Researcher: Which surface does this nanobody cover? The target is a reverse transcriptase/retrotransposon-derived RNase H-like domain-containing protein from Hirundo rustica rustica, possibly just one domain.

Target sequence: MDGGRFPTEVINKIIAMSPPTSKKETQAFLGAIGFWRMHIPEYSQIVSPLYLVTCKKNDFHWGPEQQQAFAQIKQEIAHAVALGPVRTDQR

Starting nanobody: EVQLVESGGGLVQTGDSLRLSCAASGSNVSDLLFAWFRQAPGKQRELVARVNFGNYTRYADFAKVRFTISRDTAKQTVYLQMSSLRPEDTAVYYCAVLLNVEYYWGQGTQVTVSS

Here is the predicted structure of the unmutated complex.
């Protein structure tokens, strides 16, 4: 991976994803966004309701907390891309 | 399409407070990410603060103590409350909305802070 650039296609796919409907889909989403852990302040706090969905002890549940976390982390990723390390005029 | 109109700028003195407003109009604006940016003469536009879905907020370091971003979804308005203003806060302040992975900007409102 040269220089940390992100394929636009991958980013667009993440932003366009519908809310997960299963533990497996939630795990897949968390895997796909894992790169941004080091680029988003408070990443773990934001995504914690999604990690709870994937816990083997819990039944699948998608409520307001999950929807808020899902929407927030997608917005954080979109913001990071919009103002990422290679953008020169945004801080 | 989203339209943004900033207001509330003006000339103030060091130490004053000022509240900027951003009226947003268009379809599906309720839970979009909104931000304030500013651009001083001869400088690049810089992030001041942003508010995400569910009123989650983030601030630039210079703004963390003195500025507060908020939104009123019923009025489709985003605010920037600025306090303890200093001459270095002089800039055009832009409201912006994040659509996909790009910010779209309003026309800006001038804030001038005198000694």

Modeller: Mainly a helical stretch from Q68 to L83, plus P41 and E42 in a loop. The helix offers polar Q75, E76 and H79 alongside nonpolar A78, V81 and A82. Numbering is sequential along each chain, with no antibody scheme. All structures and outcomes here are computed predictions, not measurements.

Researcher: The first trial changes the binder with R50K in CDR2 and L98F in CDR3. What happens?

Modeller: Predicted affinity is far lower. Originally, R50 forms a salt bridge with the target's E76 and a hydrogen bond to its H79, while L98 rests against target A78 and H79. The variant has no reliable pose, so neither change can be singled out.

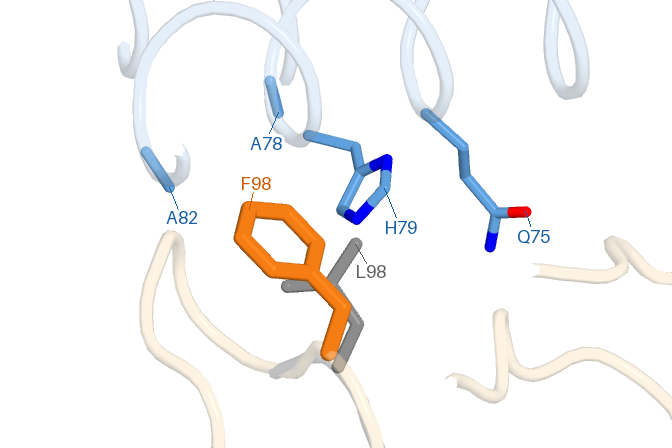
L98F near target Q75, A78, H79 and A82, with the old side chain gray, the new one orange and target residues blue. In every panel, a dashed line is a polar contact in that particular model; the text follows the consensus of the predictions, so the two can differ.

Researcher: What about L33D in CDR1 with V101A in CDR3?

Modeller: They are predicted to weaken binding greatly. D33 adds a hydrogen bond to the target's Q75, and A101 still touches target A78 and V81, gaining a backbone bond to A82. But the binder's D31 loses its bond to Q75, and its N52 switches from E76 to Q75. The new bonds may not repay that rearrangement and the lost nonpolar bulk.

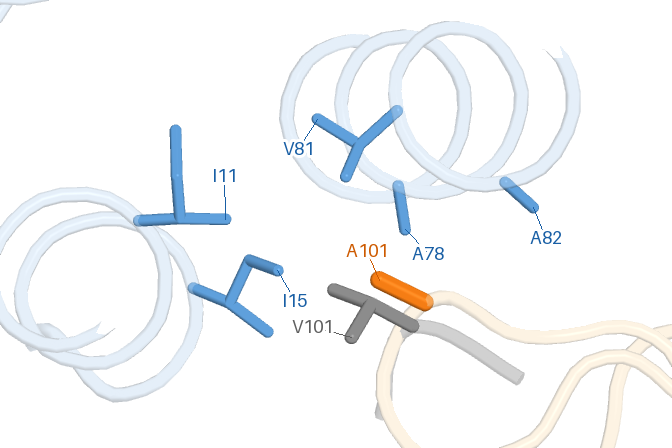
V101A with target I11, I15, A78, V81 and A82.

Researcher: And L32D in CDR1 with L99I in CDR3?

Modeller: Predicted affinity is higher, making this the incumbent, the best design so far. Binder position 32 only grazes the target's Q75 before and after, and position 99 has no lasting target contact either way. The contacts don't explain the gain.

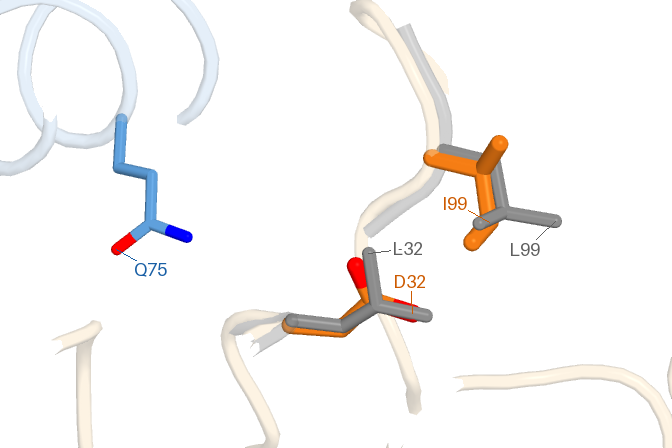
L32D and L99I with target Q75.

Researcher: How do V29I in CDR1 and F53Y in CDR2 fare on top of that?

Modeller: The pair scores above the incumbent and is carried forward. Neither residue at binder position 29 holds a target contact. Y53, like phenylalanine, lies against target Q68 and A71 and bonds to Q75 through the backbone, but its other backbone bond moves from Q72 to Q68. Either change could be responsible.

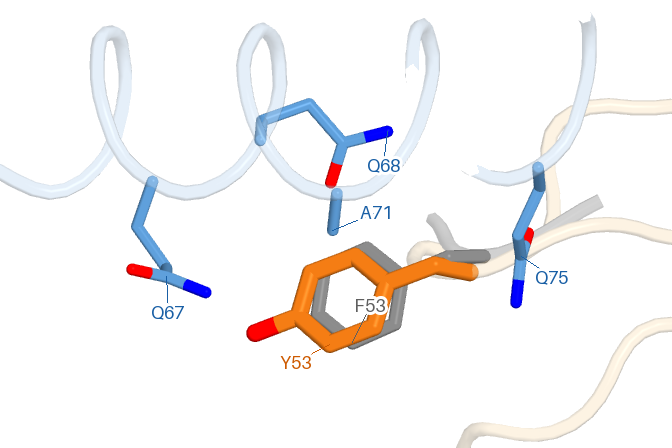
F53Y with target Q67, Q68, A71 and Q75.

Researcher: What does N52G in CDR2 do?

Modeller: It is predicted to strengthen binding, and joins the incumbent. The binder's N52 hydrogen-bonds to the target's E76, whereas glycine merely brushes Q75. The binder's Y56 then gives up its bond to target E42 to touch and hydrogen-bond E76. Removing a side chain plausibly gives that tyrosine room.

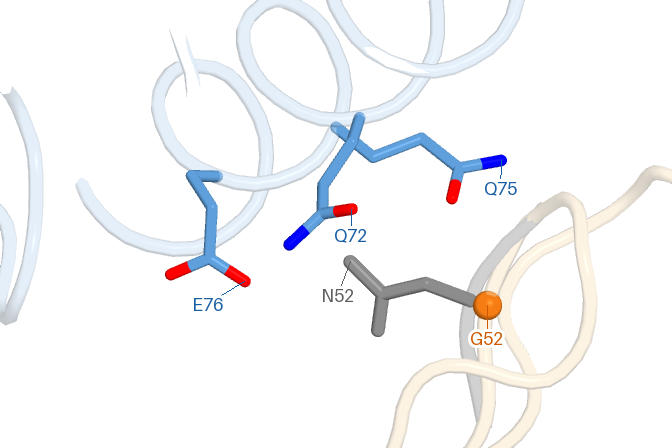
N52G with target Q72, Q75 and E76.

Researcher: Suppose G52H comes together with L98F?

Modeller: That scores far below the incumbent. H52 bonds to the target's Q75 and presses against E76, while the binder's Y56 loses its hold on E76. F98 touches target A78 and A82 instead of A78 and H79, and the binder's V101 loses A78. Either larger side chain may be displacing a neighbour.

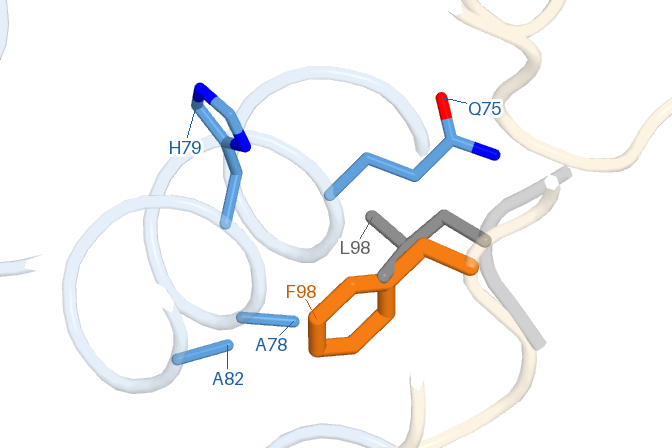
L98F with target Q75, A78, H79 and A82.

Researcher: What about Y53S and R58L, both in CDR2?

Modeller: Predicted affinity drops sharply. Serine keeps the backbone bonds but loses the ring's contact with target Q67, Q68 and A71. The incumbent's R58 forms salt bridges with target E42 and E76 and bonds to the backbone of P41. Uncharged leucine can do none of that and hardly reaches E76. Both losses probably matter, though this trial can't separate them.

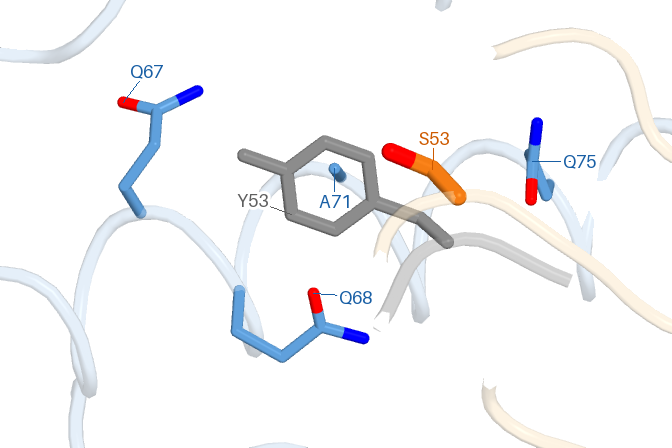
Y53S with target Q67, Q68, A71 and Q75.

Researcher: And F34V in CDR1 with V101I?

Modeller: Predicted affinity is about level, so the incumbent stays. Binder position 34 has no persistent target contact with either residue. I101 meets target A78 and V81 just as valine does, suggesting this nonpolar patch accepts a slightly larger branched side chain.

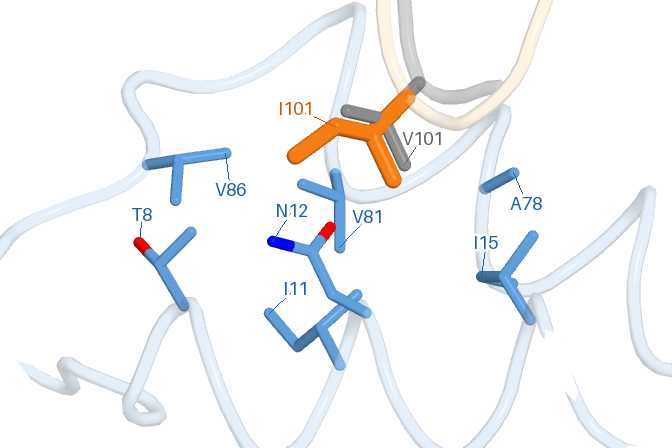
V101I with nearby target residues, including I11, I15, A78 and V81.

Researcher: What does F34V do alone?

Modeller: It scores about the same as the incumbent and isn't kept. Neither side chain engages the target, and the result suggests the previous pair wasn't hiding opposing effects.

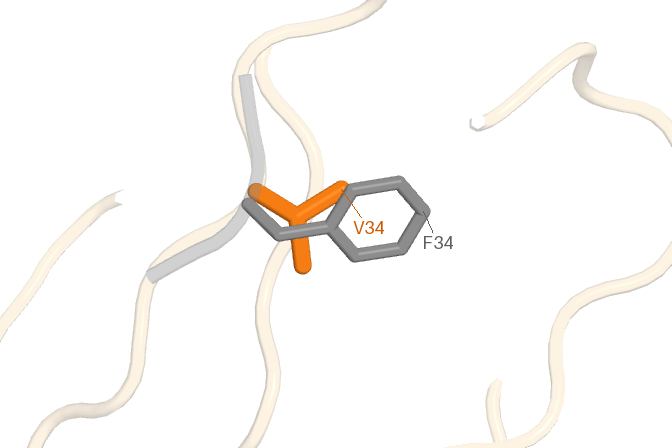
F34V, with no target residue close enough to be drawn.

Researcher: How about N28D in CDR1 with V101I?

Modeller: Predicted binding is again essentially unchanged, and neither is adopted. The new charge at binder position 28 finds no steady partner on the target, and I101 repeats valine's contacts with target A78 and V81.

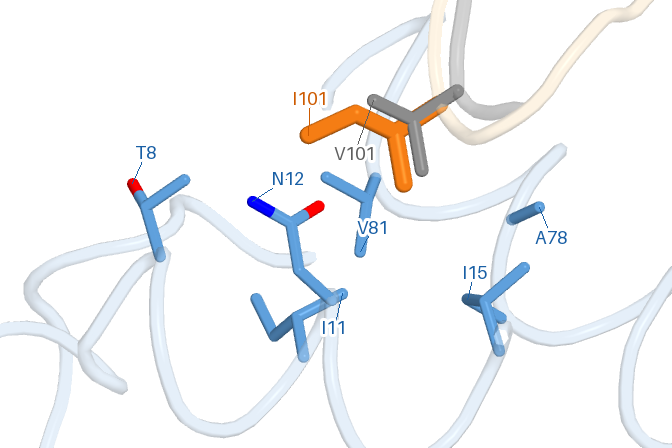
V101I with surrounding target residues, including I11, I15, A78 and V81.

Researcher: What follows from L33Y with Y103S in CDR3?

Modeller: The pair is predicted to weaken binding severely. In the incumbent, L33 leans on the target's Q75, while Y103 bonds to target H79 and lies against H79 and A82. The variant can't be placed with confidence. Serine may be too short to replace that ring, or tyrosine too bulky at 33.

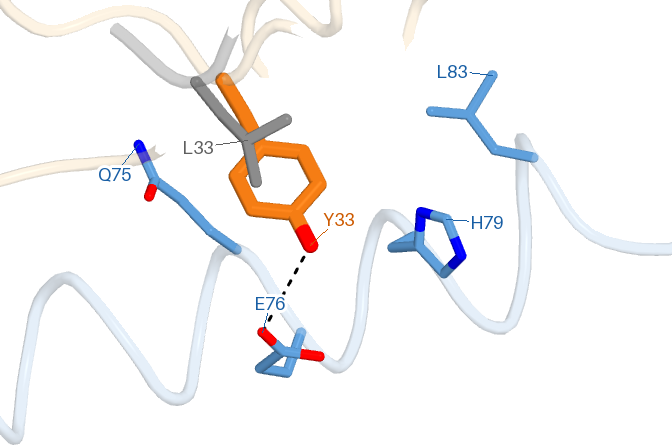
L33Y with target Q75, E76, H79 and L83.

Researcher: What if D32L and Y53F restore those starting residues?

Modeller: The variant scores level with the incumbent, which stays. L32 still only skims the target's Q75, and F53 keeps the tyrosine's contacts with target Q67, Q68, A71 and Q75. The hydroxyl looks dispensable. The earlier gains might owe something to L99I and V29I, but neither is tested alone.

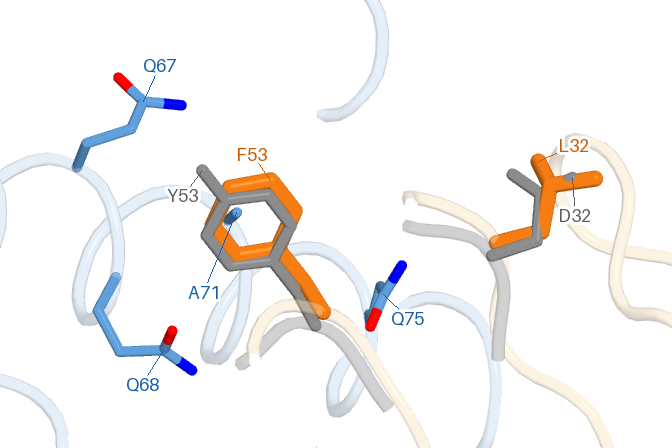
Y53F and D32L with target Q67, Q68, A71 and Q75.

Researcher: And D31H with D32N, in CDR1?

Modeller: Predicted affinity holds about steady, and the incumbent remains. H31 preserves the backbone bond to the target's Q75, which needs no particular side chain, and N32 stays at the fringe of that glutamine. These negative charges seem unnecessary.

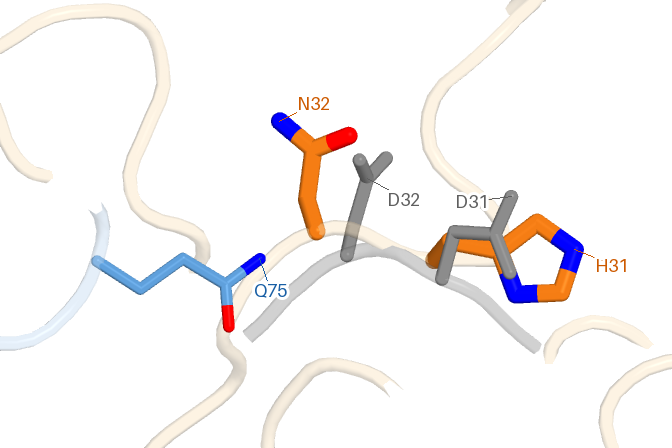
D31H and D32N with target Q75.

Researcher: How does L98F fare by itself?

Modeller: Predicted affinity is much lower. F98 keeps leucine's contacts with target A78 and H79 and adds A82. Elsewhere, the binder's L33 gains target H79 and its Y56 gains I46. However, Y56 loses its bond to target E76, and the binder's Y53 loses Q67 and its backbone bond to Q68. The ring seems to shift how the binder sits. This change could account for the large drops in both earlier trials containing it, leaving R50K and G52H unresolved.

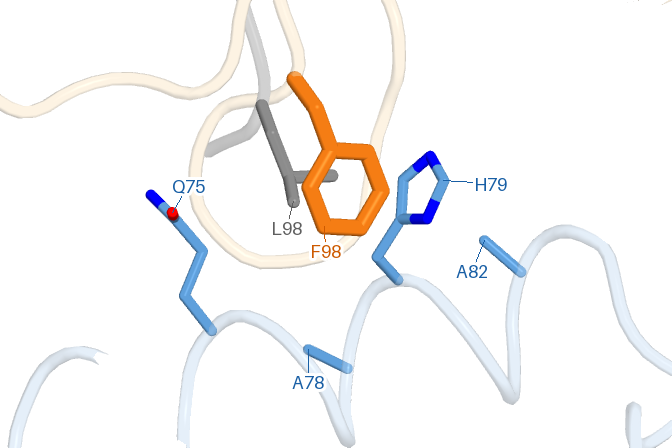
L98F with target Q75, A78, H79 and A82.

Researcher: What about R50F with V101R?

Modeller: Together they score far below the incumbent, and no dependable pose emerges. Phenylalanine can't reproduce R50's salt bridge to the target's E76, and arginine brings charge where V101 meets nonpolar target A78 and V81. Either mismatch could be the cause.

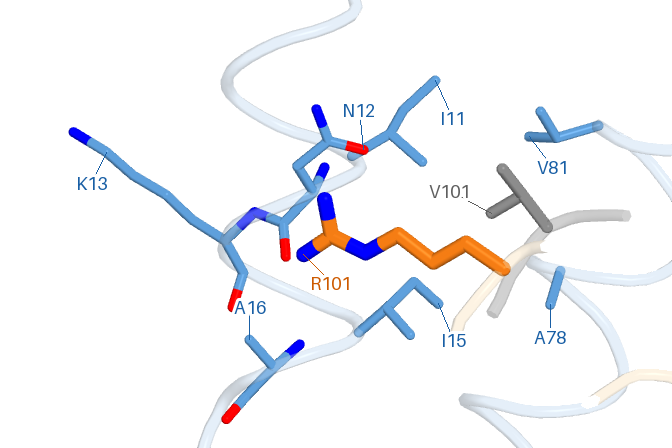
V101R laid onto the earlier design's pose, with target residues including I11, I15, A78 and V81.

Researcher: And Y53R with Y103W?

Modeller: These are predicted to weaken binding substantially, with the pose left uncertain. Arginine replaces the ring lying along target Q67, Q68 and A71. Tryptophan is bulkier than Y103 and lacks its hydroxyl, which could upset the fit at target H79. Their separate effects are unknown.

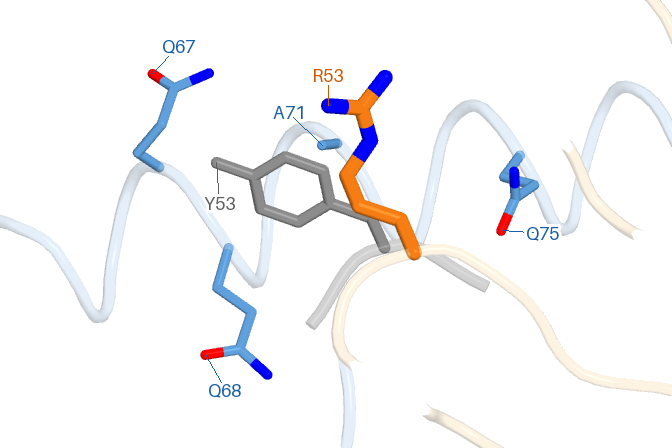
Y53R with target Q67, Q68, A71 and Q75.

Researcher: Which design is best overall?

Modeller: The one carrying V29I, L32D, N52G, F53Y and L99I. Its predicted affinity is far higher than the starting nanobody's, and its modelled interface is confident.

Final sequence: EVQLVESGGGLVQTGDSLRLSCAASGSNISDDLFAWFRQAPGKQRELVARVGYGNYTRYADFAKVRFTISRDTAKQTVYLQMSSLRPEDTAVYYCAVLINVEYYWGQGTQVTVSS

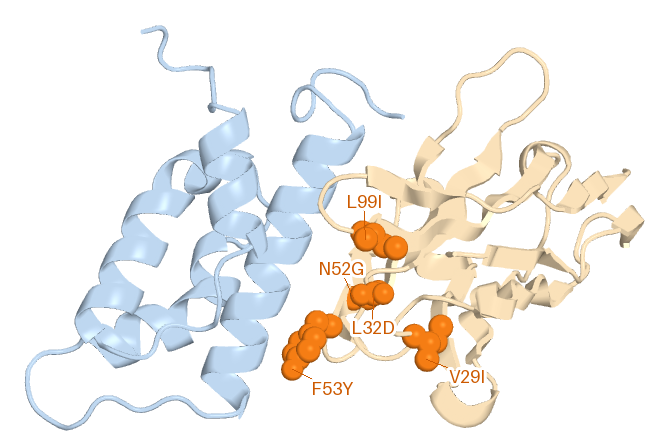
The whole final complex, with the target pale blue, the binder pale orange and side chains that differ from the start as orange spheres.

Researcher: So what does this target want from a binder?

Modeller: The predictions favor arginines at binder positions 50 and 58 facing the target's E76, with R58 also reaching E42. They favor glycine at 52, apparently letting Y56 bond to E76, and a tyrosine or phenylalanine ring at 53 against target Q68 and A71.

Further along the helix, they favor leucine at binder position 98, valine or isoleucine at 101, and tyrosine at 103, covering target A78, H79, V81 and A82. The binder's L33 meets Q75, and its framework F37 and L47 meet L83 and H79. Binder positions 28, 31, 32 and 34 tolerate the changes tried.

The clearest thing to avoid is phenylalanine at 98. Replacing the arginines, L33 or Y103, losing the ring at 53, or putting alanine or arginine at 101 also looks risky, though that evidence comes only from paired changes.